Editing a minibinder against a phage tail protein

The surface that this binder covers on its target, a phage tail protein, is mostly helical. It offers a hydrophobic patch of leucine, methionine, isoleucine and valine, along with several acidic side chains, a lysine, an arginine and some uncharged polar groups. The binder, an 88-residue miniprotein, meets it with helices 1 and 3.

Target sequence: MTYPAAEKTEVKLDYPVTVGSQTIEVLALRRPKVRDQLIANKQNKIDADKEVHLMALLAEVDPAVIQELDMDDYTEVQKVIVGFRQKRLASGTSSEG

Starting binder: SLRRRLRRLKSKAATAYNRAFRIFLNLPDPEATRDLAEVEKMIAELEVEVPREAGEAPPDDKMMRRIIENYEDSKRLRDELREALRRR

Predicted complex (target, then binder):
């Protein structure tokens, strides 16, 4: 079952986030489904909240985890999402431009 | 001090990307042209500041590397947004 797991993209956090007694050092994002975008948009009116909700859905964490990210780590998560949505480049821009 | 200036520059580069990303997620947003103008302004400022601070930072400085990456990625995403908005 390697292929489904290999489709997640990991973001190693430069600044780990502590939630309760757990420290989160890595976020693993799955590819977005239409459902994920619809849920995030429907439950949030403000664009920033839509972003946070979408990220939380893809990383399968509480939105509070995303809200507590350092801005550099947040931008790395954003870059992962941009890579997913550049569908012509399925594996990112480095392969075929 | 250098570290303080680098922290501020790091925040600015990350913010530039964040704003470009928000436009990307919300296309076609009626506000996209105005919001892109803000991103262009931030990138123009970074174009001056990034090389200046890079000349001051030690080689392979992690914070400076992050700044450069976010600046370059902001330019790349800005170019995609320009194209997307022109096609509208």
């Amino acid at each position: 079952m390697t292929y489904p797991a290999a489709e997640k993209t990991e973001v190693k956090l430069d600044y780990p986030v502590t939630v309760g007694s757990q420290t989160i050092e890595v976020l693993a994002l799955r590819r977005p489904k239409v459902r994920d975008q619809l849920i995030a948009n429907k439950q949030n009116k403000i664009d920033a909240d839509k972003e946070v909700h979408l990220m939380a859905l893809l990383a399968e964490v509480d939105p509070a985890v995303i809200q507590e990210l350092d801005m550099d780590d947040y931008t790395e998560v954003q870059k992962v999402i941009v890579g997913f949505r550049q569908k012509r480049l399925a594996s990112g821009t480095s392969s075929e431009g | 001090s250098l570290r303080r200036r680098l922290r501020r520059l790091k925040s600015k580069a990350a913010t530039a990307y964040n704003r470009a990303f928000r436009i990307f997620l919300n296309l076609p947003d009626p506000e996209a042209t105005r919001d892109l103008a803000e991103v262009e302004k931030m990138i123009a400022e970074l174009e001056v500041e990034v090389p200046r601070e890079a000349g001051e930072a030690p080689p392979d400085d992690k914070m400076m590397r992050r700044i450069i990456e976010n600046y370059e990625d902001s330019k790349r995403l800005r170019d995609e947004l320009r194209e997307a908005l022109r096609r509208r």

All structures and outcomes here are computed predictions rather than measurements, and real binding may differ.

On binder helix 1, Y17, F21, F24 and L25 lie on and around the hydrophobic patch, while K10 and R22 form salt bridges with target D72 and E51. On helix 3, R66 pairs with target D14, D72 and E76, and N70 and D73 meet target K79. Each mutant is made from the best design so far, called the template, and compared with it. Residues belong to the binder unless marked as the target's.

The first mutant is Y17N/N18W. Y17 rests against target T75, Q78 and K79, while N18 only grazes target E51, Y74 and Q78. The pair is predicted to be strongly deleterious, and the binder can no longer be placed reliably on the target. Asparagine probably cannot cover the surface that the tyrosine ring did, and tryptophan may crowd its surroundings, but the two effects cannot be separated.

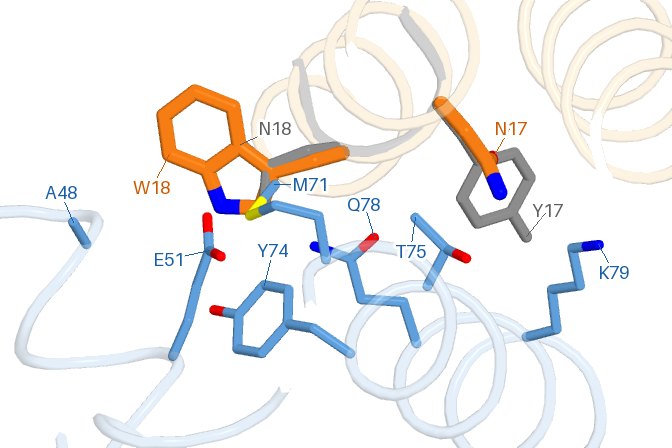
Y17N/N18W overlaid on the template's pose near target E51, T75, Q78 and K79, with old side chains gray, new ones orange and target residues blue. Here and below, any dashes link polar atoms that lie close in one sampled model; some don't hold up in repeat predictions, and the text doesn't count them.

E69S changes a helix 3 glutamate that sits close to target E76, another negative charge. This mutant outperforms the template in silico and takes its place. S69 makes a hydrogen bond to target K79. The likely benefit is twofold: a repulsion disappears, and a small hydroxyl group finds a partner in the lysine.

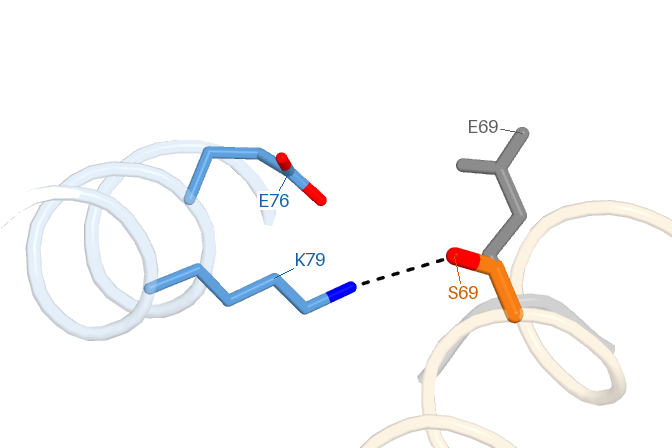
E69S beside target E76 and K79.

S69F/R76G replaces that serine, the partner of target K79, and an arginine with no lasting target contact. Predicted binding is much weaker, with no dependable bound structure. Phenylalanine cannot make the serine's hydrogen bond, and glycine tends to loosen a helix, so either edit could be responsible.

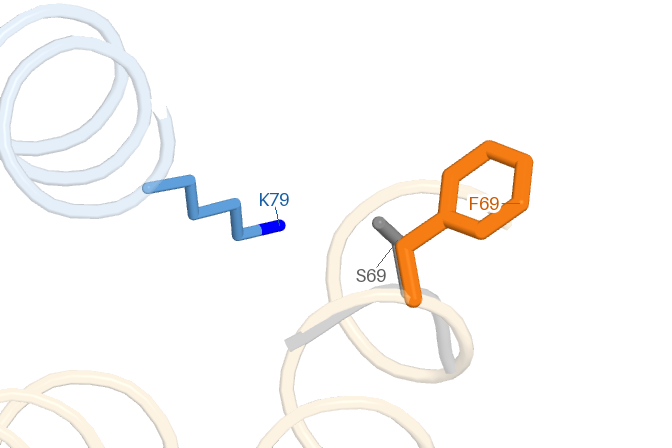
S69F overlaid on the template's pose, next to target K79.

In T33E/E45P/S69R, the serine bonded to target K79 changes along with two helix 2 residues that lie outside the interface. The combination is expected to hurt badly, and the binder's position becomes uncertain. Proline lacks the backbone NH that a helix uses for hydrogen bonding and may disrupt helix 2, while an arginine at 69 may be repelled by target K79.

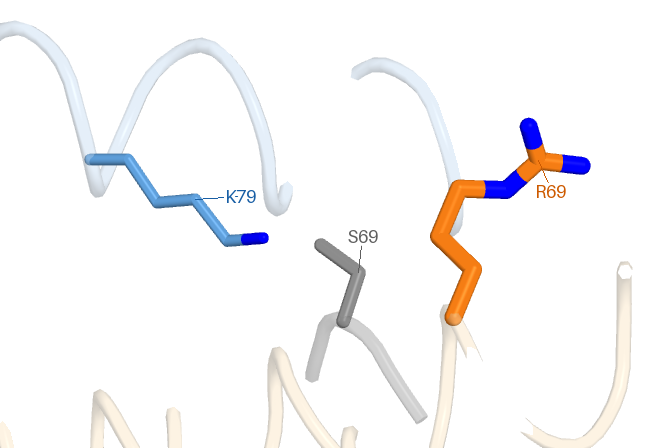
S69R overlaid on the template's pose, with target K79.

F21N/R22S/S69Q edits both binding helices. F21 nestles among target E51, M55, Q78, I81 and V82; R22 lies against target D47 and pairs with target E51; S69 bonds to target K79. The mutant underperforms by a wide margin in silico and yields no trustworthy complex. Removing an aromatic ring from the hydrophobic patch is a plausible cause, although the loss of the arginine's charge or the longer side chain at 69 could contribute.

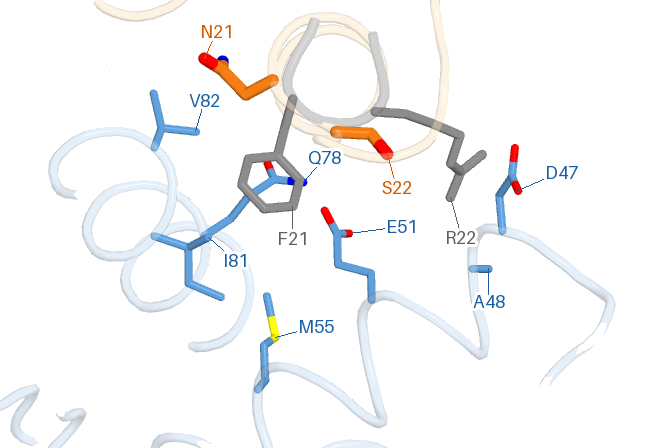
F21N and R22S among target D47, E51, M55, Q78, I81 and V82.

D35V alters a helix 2 aspartate that makes no regular contact with the target. It is predicted to be highly deleterious, leaving the binding arrangement unresolved. Contacts do not explain this. Valine branches close to the backbone and is a poor helix former, so it may disturb the binder's own fold.

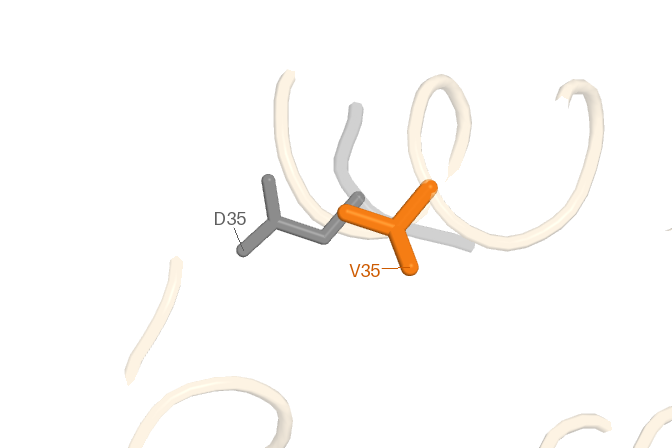
D35V overlaid on the template's pose, with no target residue close enough to draw.

R19K/E80S combines an edit at R19, which has no settled target partner, with one at E80, which lies against target Q86 and hydrogen-bonds to it. Predicted binding is stronger, and both edits join E69S in the template. S80 keeps the hydrogen bond and K19 stays out of contact. Elsewhere, R66 fits less closely against target E76 but retains the salt bridge. Serine may supply the bond to target Q86 with less flexibility to give up, though neither edit is tested alone.

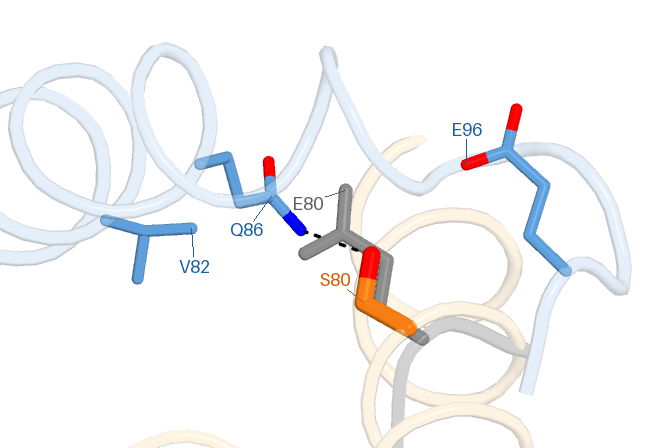
E80S with target V82, Q86 and E96.

D35V is now made in the updated template, where D35 still has no target partner. Predicted binding is again far weaker. This time a complex is modelled, but the binder has shifted: N18 loses a hydrogen bond to target Q78, F21 leaves target M55, and R66 loses its salt bridge to target D72. V35 itself stays off the target, which suggests an indirect effect on how the binding helices are held.

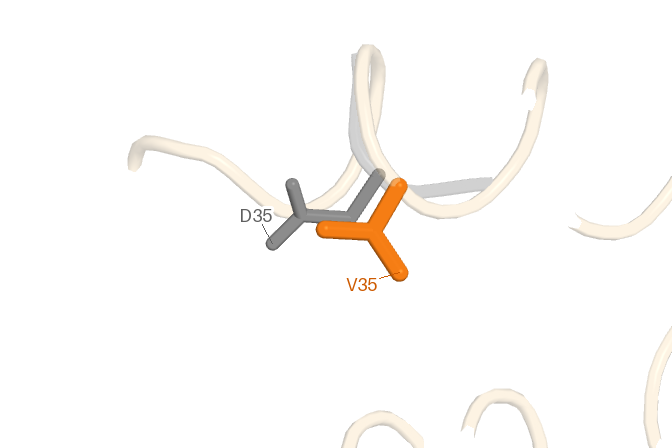
D35V with the template overlaid on the mutant's pose and no target residue within drawing range.

E31A removes another acidic side chain from helix 2, also outside the interface. The edit is expected to hurt and is dropped. A31 gains no target contact, so the interface offers no explanation. Alanine usually suits a helix, which hints that the glutamate does something useful within the binder.

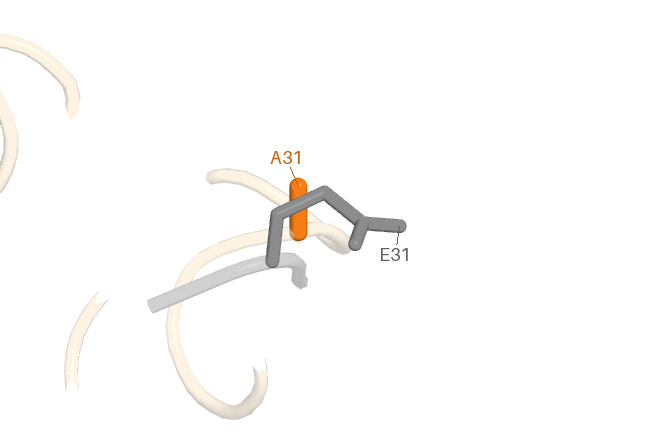
E31A, with no target residue near enough to show.

P28D/T33E/M63I changes a loop, helix 2 and helix 3, at positions that do not consistently touch the target. The set is predicted to be beneficial, and all three edits enter the template. The new side chains also stay off the target, but K10 now settles against target D72, while N18 loses its hydrogen bond to target Q78 and L25 its contact with target E51. A small adjustment of the fold may be responsible, with no single edit identifiable as the cause. The presence of T33E here makes it a less likely culprit in T33E/E45P/S69R.

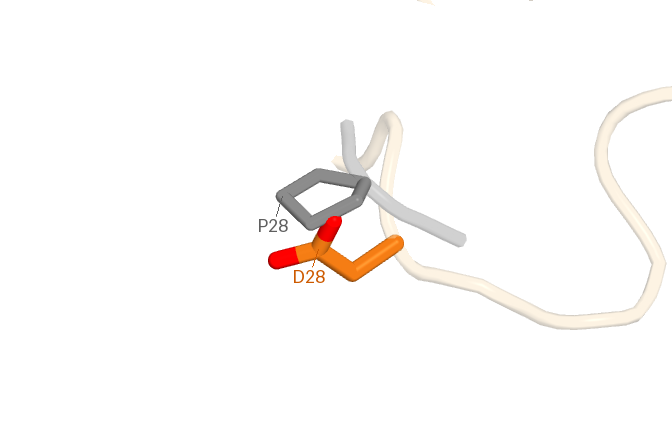
P28D, with no target residue close enough to appear.

R22I/K62N/R66K alters three basic residues. R22 pairs with target E51, K62 brushes target D14, and R66 forms salt bridges with target D14, D72 and E76. In silico, the mutant greatly underperforms the template. I22 hardly reaches target E51, and N62 has no stable contact. K66 still lies against target D72, but pairs only with target E76 and comes near the positive target K79. N18 regains its bond to target Q78. The lost charge pairs probably matter most: arginine's broad guanidinium group can engage several carboxylates more readily than lysine's amine.

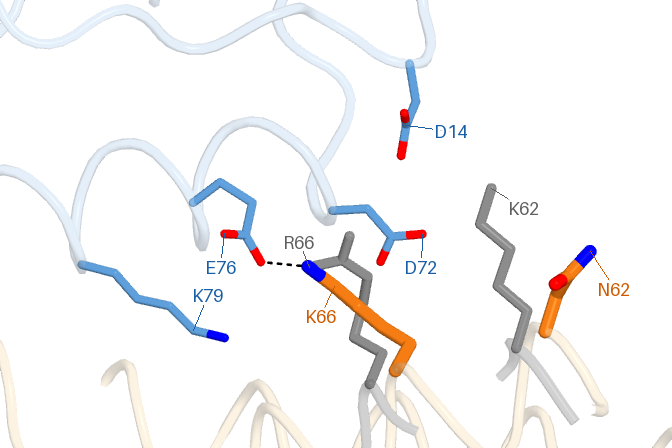
R66K and K62N with target D14, D72, E76 and K79.

Y17W puts a larger aromatic ring where tyrosine rests on target T75, Q78 and K79. This single edit is predicted to be strongly deleterious. Yet W17 keeps those neighbors, reaches target V82 and hydrogen-bonds to target Q78; the visible cost is that K10 no longer sits snugly against target D72. The contacts explain the result poorly. The bulkier ring may strain the fit elsewhere, and added local contacts evidently need not improve a design.

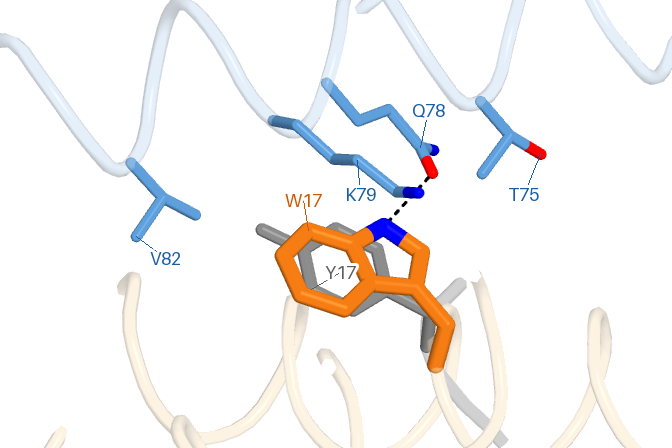
Y17W against target T75, Q78, K79 and V82.

E45S changes a helix 2 glutamate that has no persistent target contact. It is predicted to be neutral, and the template keeps E45. S45 does not engage the target either. The charge here seems dispensable, so any harm from the earlier E45P would more likely come from proline's effect on the backbone.

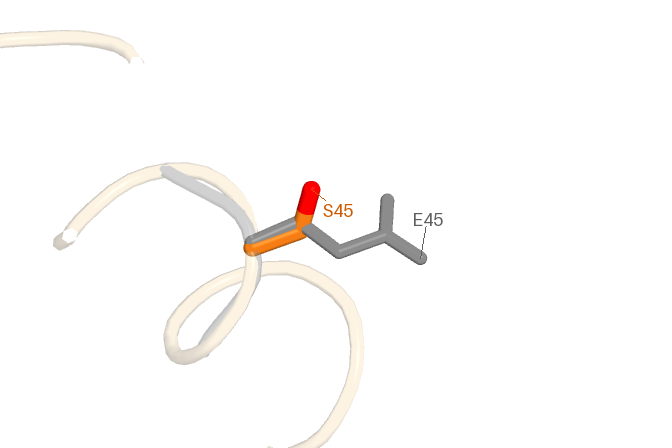
E45S, with no target residue in drawing range.

In Y17L/N18R/D73W, the original tyrosine covers target T75, Q78 and K79, the asparagine skims target E51, Y74 and Q78, and the aspartate forms a close salt bridge with target K79. Predicted binding is weaker. L17 touches only target K79, R18 makes glancing contact with target M71 and Q78, and W73 lies across target K79, V82 and G83. The tryptophan's added surface probably fails to repay the lost salt bridge and the reduced coverage at 17, though each edit's share is unknown.

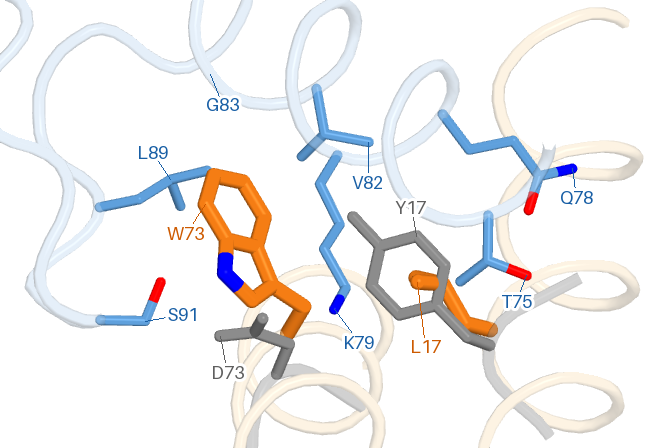
D73W and Y17L near target T75, Q78, K79, V82 and G83.

Y17W/R34S again replaces the tyrosine lying on target T75, Q78 and K79, together with a helix 2 arginine outside the interface. The pair is expected to hurt severely. W17 makes the same contacts as before, K10 again loosens against target D72, and S34 stays off the target, while N18 recovers its bond to target Q78. Since Y17W alone fares similarly, the tryptophan is the likely cause, and R34S does not rescue it.

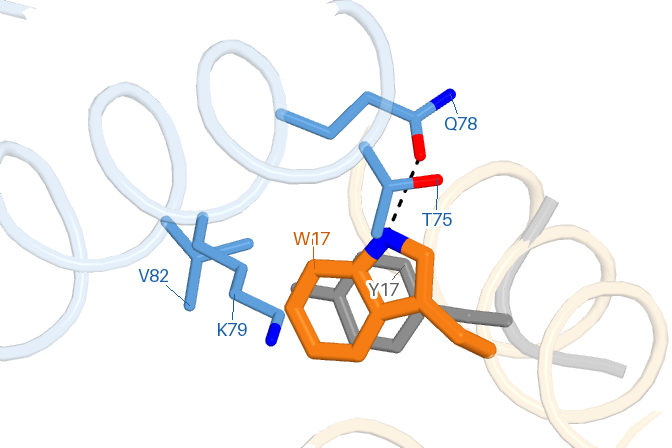
Y17W with target T75, Q78, K79 and V82.

K10G/Y17R/R22M runs along helix 1, where K10 pairs with target D72, Y17 lies on target T75, Q78 and K79, and R22 pairs with target E51. Computed binding is far weaker, and no reliable placement emerges. Glycine and methionine cannot form salt bridges, and an arginine at 17 would bring positive charge toward target K79. Any of these could account for the loss.

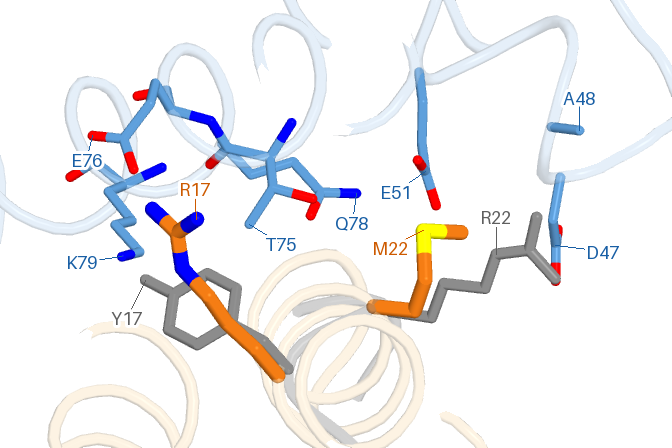
Y17R and R22M overlaid on the template's pose near target D47, E51, T75, Q78 and K79.

K10M/N70F replaces the lysine paired with target D72 and the asparagine hydrogen-bonded to target K79. It underperforms heavily in silico, and the model cannot settle on a bound arrangement. Both edits offer hydrophobic side chains to charged target residues, probably depriving them of polar partners, but neither can be blamed alone.

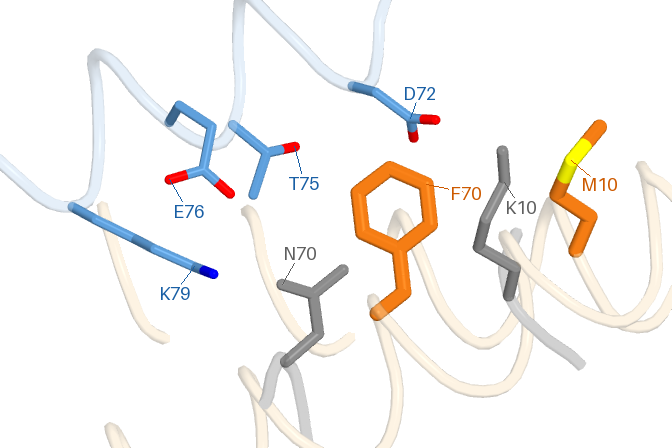
K10M/N70F with target D72, T75, E76 and K79.

The best design overall is the template produced by P28D/T33E/M63I. It carries R19K/P28D/T33E/M63I/E69S/E80S, its predicted binding is much stronger than that of the starting binder, and its interface is modelled with confidence.

Final binder: SLRRRLRRLKSKAATAYNKAFRIFLNLDDPEAERDLAEVEKMIAELEVEVPREAGEAPPDDKIMRRIISNYEDSKRLRDSLREALRRR

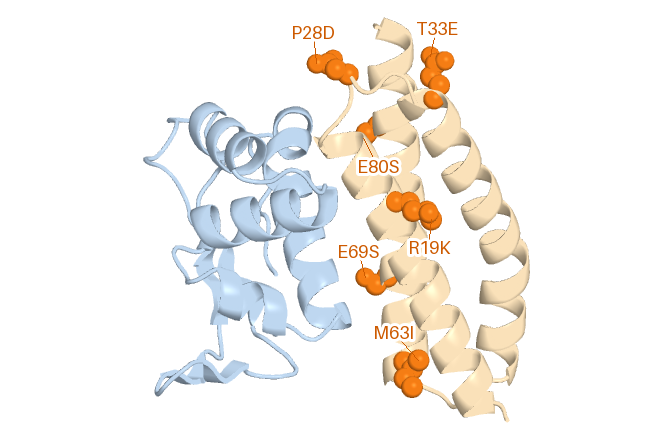
The final complex, with the target pale blue, the binder pale orange and the side chains that differ from the start as orange spheres.

Against this target, the predictions favor a hydrophobic contact area supported by matched charges. Helix 1 supplies F21 against target I81 and V82, F24 against target V82 and R85, and L25 against target L54, while helix 3 adds L77 on target V82; the last three are never varied. At 17, tyrosine is preferred for covering target T75, Q78 and K79. Tryptophan is disfavored even alone, and asparagine, leucine and arginine appear only in combinations that underperform.

Around that area, the predictions favor keeping K10 for target D72, R22 for target E51, and R66 for the acidic cluster of target D14, D72 and E76, though the evidence comes from combined edits. Target K79 is best met by polar or acidic partners, here S69, N70 and D73. The clearest single gain comes from a small, uncharged serine at 69 in place of an acid beside target E76, and serine at 80 suffices to bond with target Q86.

The predictions argue against like charges facing each other, hydrophobic replacements for polar partners and, less certainly, proline or glycine within the helices. They also favor retaining E31 and D35 on helix 2, where an edit can weaken predicted binding without touching the target at all.